# A two-helix minibinder against MazG

The starting design was a 63-residue minibinder, two helices joined by a loop, lying against a largely helical surface of the MazG nucleotide pyrophosphohydrolase from Petrotoga. Every structure and binding outcome described here came from computation, not measurement.

Target sequence: MKRLRGPKGCDPALSLARRIQENAAAVGFDWVEVKDVLDKVKEEVEELNEAKTQAEVEEEFGDLLFALVNLARFLKIDPEVSLRKASEKFIERFTQMEKAIEKDGKEFEALNLEELDKYWELIKKEEKR

Starting binder sequence: SPEEKERKMLAILAALMAASDALEDARDENFPPGDPEAEFIMSFFDELLREQFEKYREFKKEN

Backbone model:
């Protein structure tokens, strides 16, 4: 009996990983404590540090992403939704930074990274309630 | 090469910083303030990130 199934249709990668992990947990292959999941994340970071070829780096990066998806499962968050929200947040902050620079009468392209970072941090601070 | 190793270390730092930010947002949205498990996870990630920054700092001393 095959207990796990591979990709089906056009599943987004993070959602696929979550589904695979949920199915594995349903048949008893799961970590008991969140610390074990966190130790796996640390292990994959160490593996990535030690990887020497591009193929090894890509493999270990995938393993790190898979471990992070598992952590998201313990945190009861949808990793695909979470990443989409982070991407949307980045776009909104960038837009507000552009507007703040224009309001100050400056050209975006004339600012160095340190100056841009100052605007970025200001926008982040303004978003907090 | 030292340049390749530095790029990889910086990529790991960037990825962990991004993950830490996303986890913090998820904690604030989905868990009550001070939830023990959520705080444990954030503390573990802070320690992991600090360890990777220290590895990078030691690398720069040697190179």

Near the beginning of the binder's first helix, K8 and I12 rested against target L48 and N49. Farther along, binder L23 met target L71 and L75, while binder D25 and E29 formed salt bridges with target K89 and K85, respectively. The second helix laid F40, I41, F44 and F45 along a mostly hydrophobic stretch of the target that included V34, L38, V41, L68 and L71. Each variant was built on, and compared with, the best design up to that point, called the baseline.

## The first helix and the edges of the site

The A26Y variant was predicted to bind more weakly than the starting design. The binder's alanine had sat against target I77, and with tyrosine there the complex could not be modelled reliably. A large ring may have been hard to accommodate in this design, but there were no dependable contacts to show why. Alanine stayed.

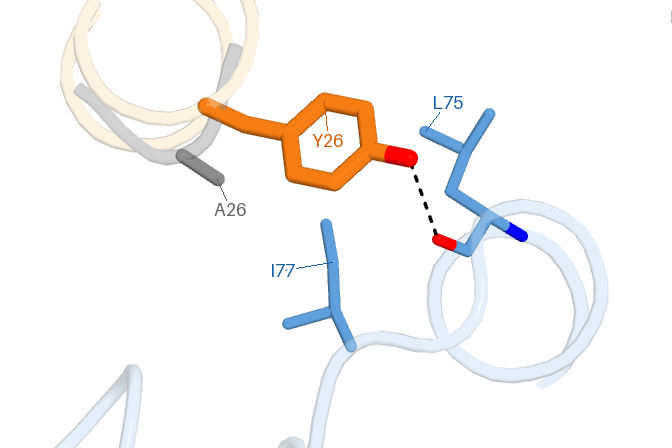
Binder replacement A26Y beside target L75 and I77, with the old side chain in gray, the new one in orange and target residues in blue. In every panel, a dashed line is a polar contact in that particular model; the text counts only contacts that most of the models share.

Next came S1G, M17I, A18I and D21L together, and the variant was predicted to bind more tightly. None of the original residues had touched the target consistently. Now binder I17 lay against target F90 and W120, and binder L21 nestled among target A86, K89, F90 and W120, its backbone hydrogen bonding to K89. Binder I18 only grazed target L83 and A86, and G1 stayed clear.

Elsewhere, binder E24 gained a salt bridge to target K89, binder K8 and A15 reached target V57 and F61, and binder L16 and Q52 eased off target V45. Covering an aromatic patch with aliphatic side chains was a plausible source of the gain, though this variant could not apportion the credit. All four replacements entered the baseline.

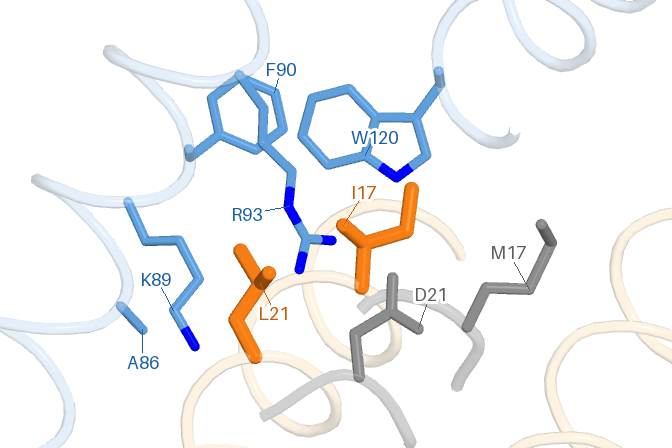
Binder replacements D21L and M17I with target A86, K89, F90, R93 and W120.

With Q52K, in the second helix, the binder was predicted to bind much more weakly. The glutamine had hydrogen bonded to target N49, whereas the lysine variant had no trustworthy placement. An amide can both donate and accept hydrogen bonds, while lysine only donates and adds length and charge, so the pairing may have been spoiled. Glutamine was retained.

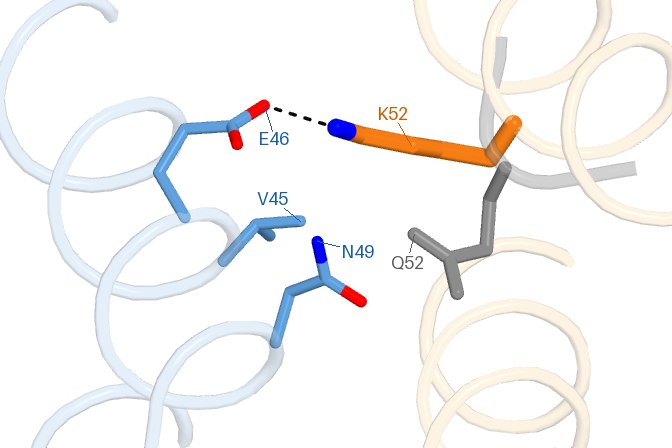
Binder replacement Q52K near target V45, E46 and N49.

A variant combining L13F, A22M and A26L was predicted to bind more tightly. Binder A22 had touched only target S82; methionine extended to L83 and A86 as well, and its backbone hydrogen bonded to S82. At binder position 26, leucine leaned on target L75 where alanine had met I77. Position 13 remained marginal, trading a glancing contact with target L113 for one with D117.

The longer side chains at 22 and 26 probably filled hydrophobic space that alanine could not reach. That gain, however it was shared, came despite binder L23 loosening from target L71 and binder E24 approaching the like-charged target E127. This became the baseline.

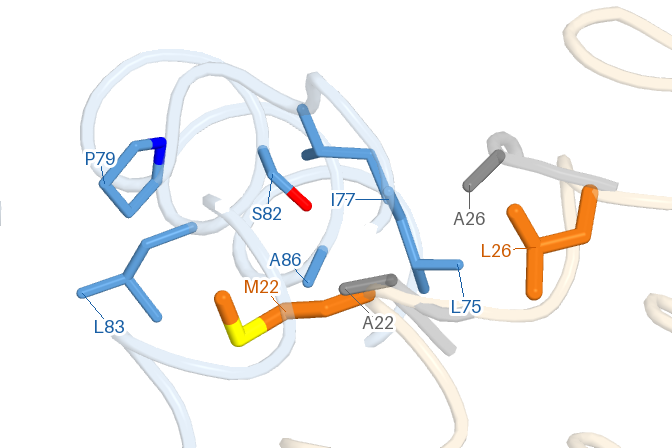
Binder replacements A22M and A26L with target L75, I77, P79, S82, L83 and A86.

## Around target N49 and the F90–W120 patch

The combination K8S, L21K, E51K and F53H was predicted to bind far more weakly and yielded no credible complex. In the baseline, binder K8 had hydrogen bonded to the backbone of target L48, N49 and A51, binder F53 had covered target L113 and E114, and binder E51 had just brushed target K42. L21K put a positive charge on a hydrophobic patch beside target K89, which made it a reasonable suspect, but the four effects could not be separated. None was kept.

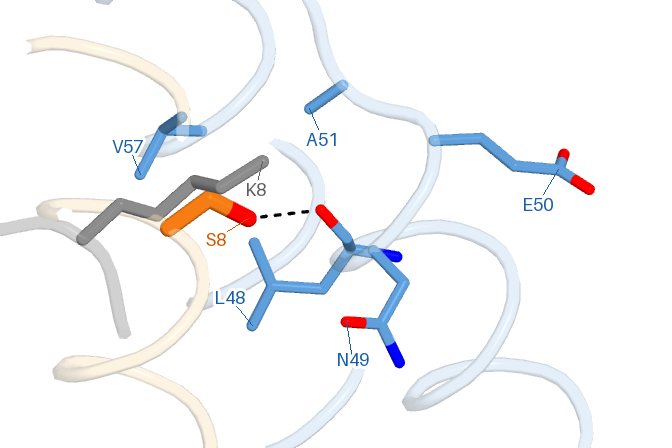
Binder replacement K8S beside target L48, N49, E50, A51 and V57.

I12N, L23I and E24Q together also gave a variant predicted to bind much more weakly, with its position on the target uncertain. Binder I12 had rested on target L48 and N49, while L23 had made only light contact around target L75. Binder E24 had by now been forming salt bridges with target K89, R93 and K124. Neutralizing it and making position 12 polar could each have been costly. The baseline stood.

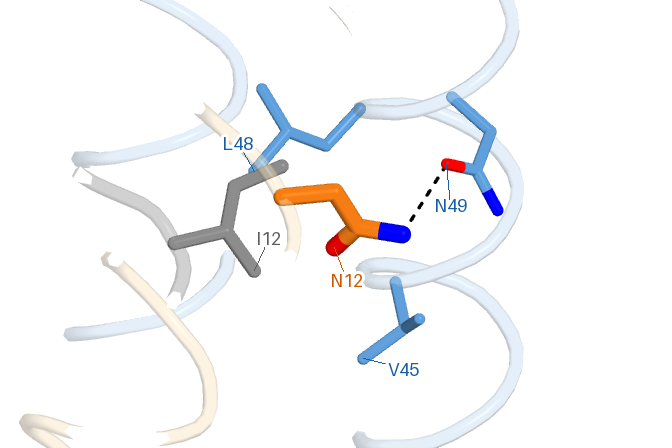
Binder replacement I12N with target V45, L48 and N49.

The variant carrying L21Y, M22Q and K55T was predicted to bind far more weakly and could not be docked with confidence. Binder K55 had scarcely reached target N49, but L21 and M22 had been well engaged on either side of target A86. A bulky phenol next to a polar amide may have fitted that surface poorly. The variant was set aside.

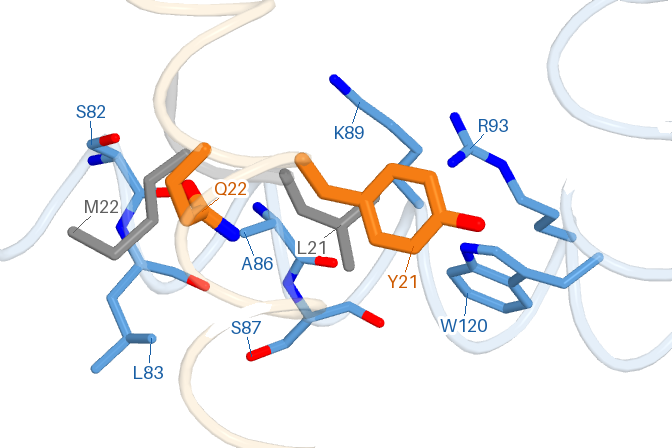
Binder replacements L21Y and M22Q, laid onto the earlier design's pose, with target S82, L83, A86, S87, K89, R93 and W120.

L21Q alone was enough for a prediction of much weaker binding. Leucine's contacts with target A86, K89, F90 and W120 gave way to a complex with no reliable arrangement. Glutamine is not much different in size, so the likely problem was a polar amide against nonpolar rings. Leucine remained.

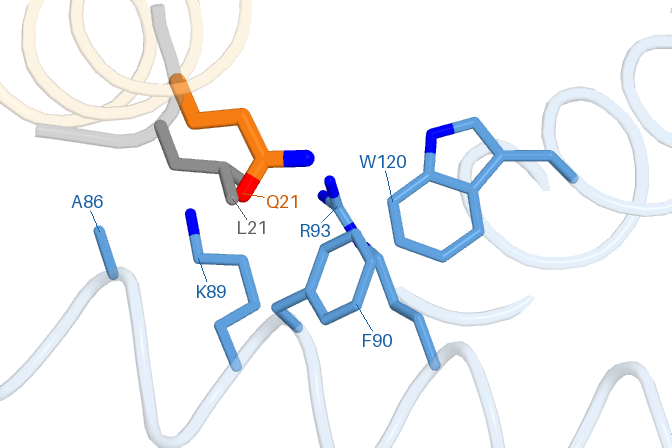
Binder replacement L21Q among target A86, K89, F90, R93 and W120.

With L21V, F53A and Y56N, the binder was again predicted to bind far more weakly. Valine still touched target A86 and K89 but fell short of F90 and W120. Binder A53 lost the phenylalanine's contact with target L113 and E114, and binder N56 lost the tyrosine's contact with L113. Binder M22 also gave up its backbone hydrogen bond, although E24 settled against target K124. The loss of hydrophobic coverage from both helices seemed the best explanation, and the baseline was unchanged.

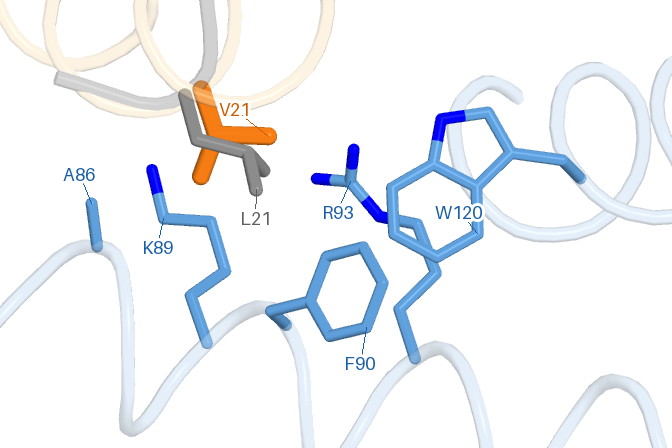
Binder replacement L21V with target A86, K89, F90, R93 and W120.

K8R, M22A and F40A made a variant predicted to bind more weakly. Arginine kept the hydrogen bond to the backbone of target A51 but none of the lysine's other contacts. Binder A22 held on to target S82 while losing L83 and A86, and target L38 lost contact with both binder position 40 and binder F45. New contacts from binder F13 to target L113 and from binder E24 to target K124 evidently did not compensate. These replacements were dropped.

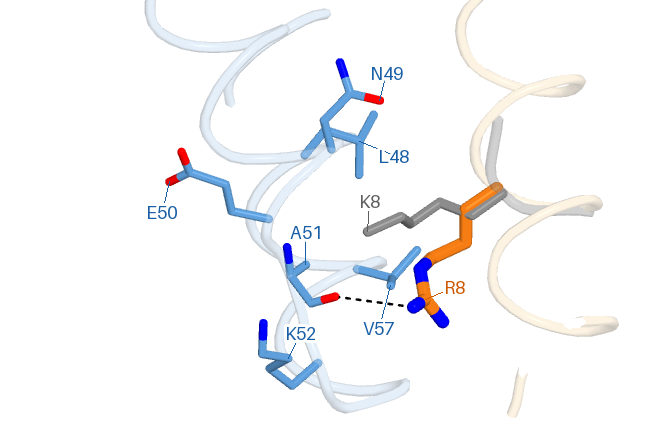
Binder replacement K8R near target L48, N49, E50, A51, K52 and V57.

## The hydrophobic surfaces near target L71 and A86

The single replacement F45L was predicted to make binding much weaker. The binder's phenylalanine had spanned target L38, V41, L68 and L71, whereas leucine made no consistent contact. Hydrophobicity alone was apparently insufficient here, and the site seemed to need the ring's reach and breadth. F45 was kept.

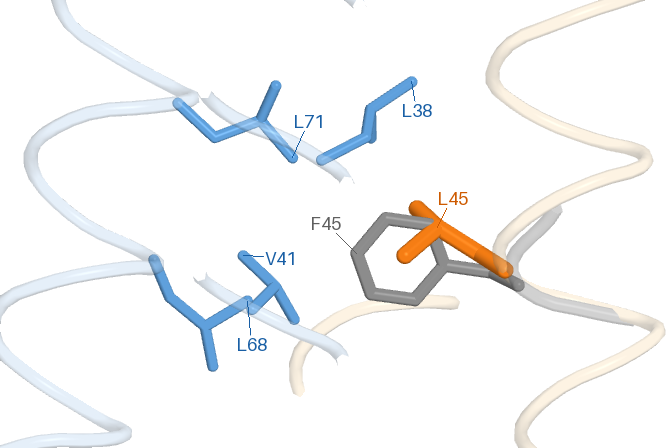
Binder replacement F45L with target L38, V41, L68 and L71.

L21D, which restored the starting residue, was predicted to bind far more weakly than the baseline. Leucine's contacts with the target F90–W120 patch were replaced by an unresolved binding mode. The starting design had been modelled with aspartate here, but without it touching the target. As with glutamine, a polar group probably could not stand in for leucine on this patch, even with target K89 nearby. Leucine stayed.

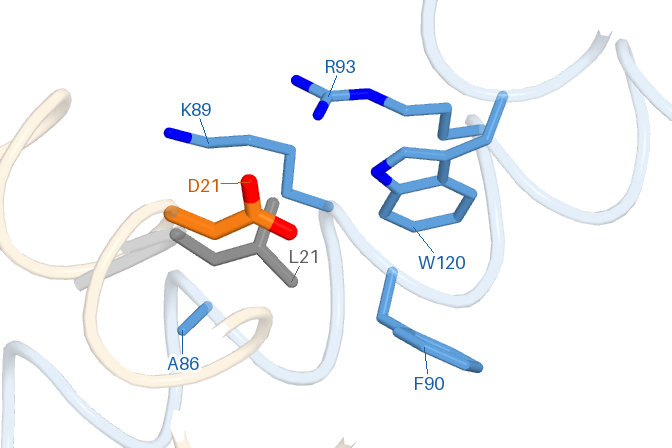
Binder replacement L21D, laid onto the earlier design's pose, with target A86, K89, F90, R93 and W120.

The L26Y variant was predicted to bind much more tightly. Leucine had touched target L75, and tyrosine covered both L75 and I77. Binder L23 regained target L71 and binder D46 formed a salt bridge with target K124, while binder M22 lost its backbone hydrogen bond and binder E37 left target V34. This became the baseline.

The same tyrosine had been predicted to weaken binding in the starting design. Perhaps the intervening replacements, including those at 17, 21 and 22, had seated the helix so that the ring could fit, though the contacts did not establish this.

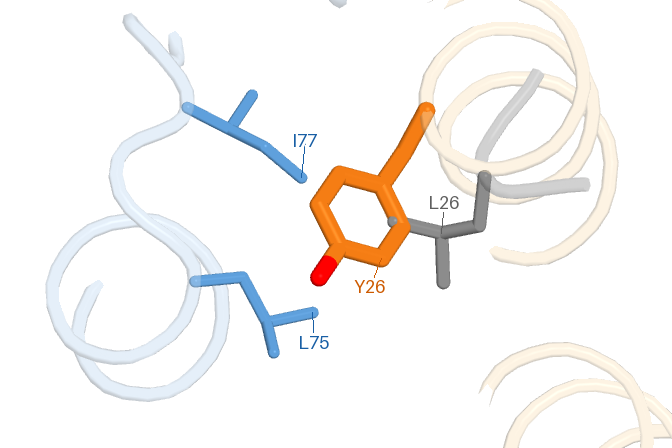
Binder replacement L26Y beside target L75 and I77.

## The binder's N-terminal region and the flanking contacts

A variant with I12Y, F40M and F44Y was predicted to bind far more weakly, and its placement was unreliable. Binder I12 had lain against target L48 and N49, F40 against target L38, and F44 against target L38 and K42. Crowding at position 12, loss of the ring at 40 or an added hydroxyl at 44 could each have contributed. All three were discarded.

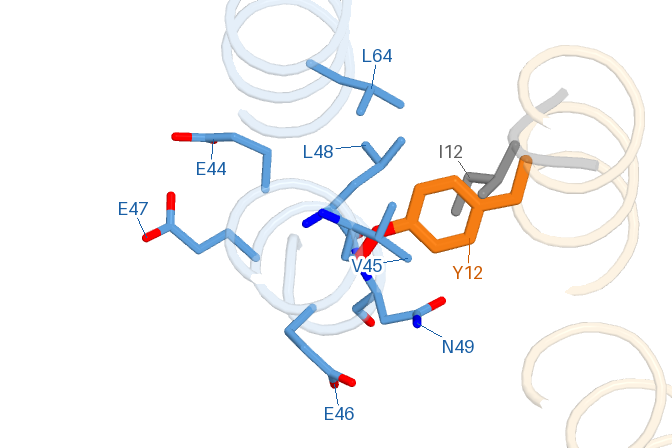
Binder replacement I12Y with target E44, V45, E46, E47, L48, N49 and L64.

With K8G, the binder was predicted to bind more tightly. Glycine gave up the lysine's hydrogen bonds to the backbone of target L48, N49 and A51, and only skimmed L48 and V57. In exchange, binder G1 made a backbone-to-backbone hydrogen bond with target K52, and binder E4 came to rest on target T53 and Q54. Binder A15, M22 and L23 loosened from target F61, A86 and L71, respectively.

Removing the side chain may have let the N-terminus settle closer to the target. Serine and arginine had been tried here only alongside other replacements, so neither tested that idea. K8G joined the baseline.

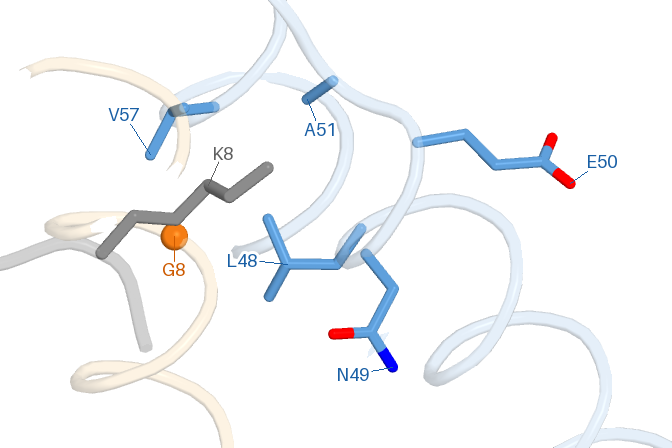
Binder replacement K8G near target L48, N49, E50, A51 and V57.

R7S, L21F, I41L and F44M in combination were predicted to bind much more weakly, leaving no dependable model of the complex. Binder R7 had hydrogen bonded to target Q54, I41 had contacted target V34 and L75, and F44 had covered target L38 and K42. Phenylalanine may have been too bulky for leucine's place beside target F90 and W120, but any of the four could have been responsible. The baseline held.

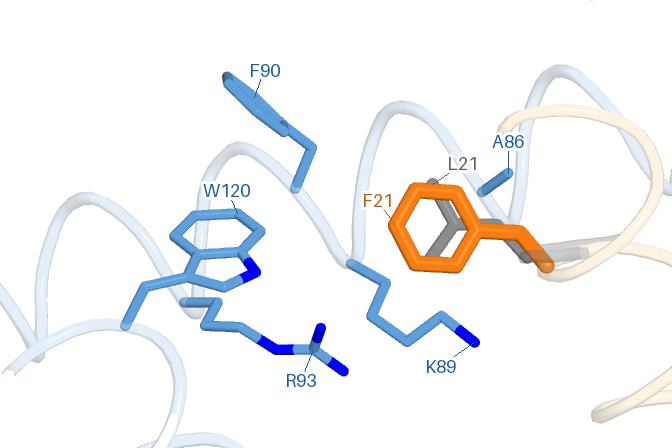
Binder replacement L21F among target A86, K89, F90, R93 and W120.

The variant with K5F, L16F, E24P and F53E was predicted to bind far more weakly, and it too lacked a reliable position. Binder K5 had hydrogen bonded to the backbone of target N49, and L16 had lightly touched target V45. Proline removed the carboxylate that had paired with target K89, R93 and K124, and probably disturbed the helix. F53E put an acid where a ring had lain against target L113, E114 and D117, inviting repulsion. None was carried forward.

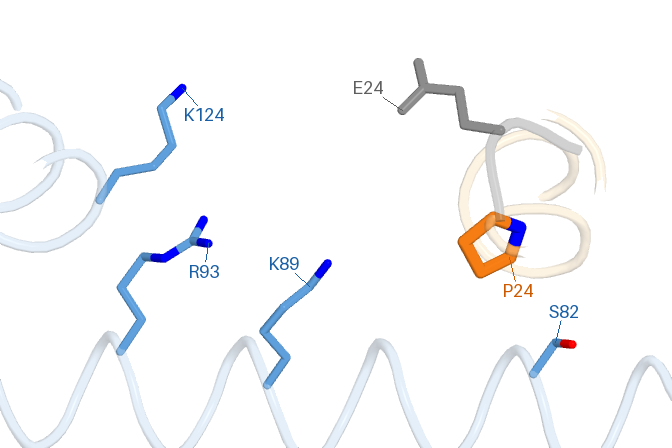
Binder replacement E24P with target S82, K89, R93 and K124.

## What the target surface favors

The best design was the K8G variant, which differed from the start by S1G, K8G, L13F, M17I, A18I, D21L, A22M and A26Y. It was predicted to bind much more tightly than the starting design, with a confidently modelled interface.

Final binder sequence: GPEEKERGMLAIFAALIIASLMLEDYRDENFPPGDPEAEFIMSFFDELLREQFEKYREFKKEN

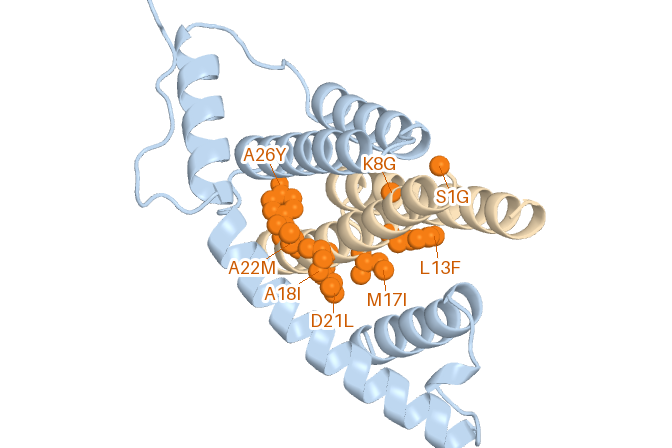
The whole final complex, with the target in pale blue, the binder in pale orange and the side chains that differ from the start as orange spheres.

The predictions favor well-fitted hydrophobic side chains at the center of the interface. Single replacements gave the clearest support for binder leucine at 21 against target F90 and W120, phenylalanine at 45 among target L38, V41, L68 and L71, and tyrosine at 26 over target L75 and I77, the last only in the remodelled helix. They also favored glutamine at 52 beside target N49, and glycine over lysine at 8.

Combined replacements gave less direct support for binder I12, I17 and M22, for aromatic rings at 40, 44, 53 and 56, and for an acid at 24 facing target K89, R93 and K124. The predictions argue most clearly against a polar or charged residue at binder position 21, leucine at 45 and lysine at 52, and they suggest avoiding proline at 24 and an acid at 53 beside target E114 and D117.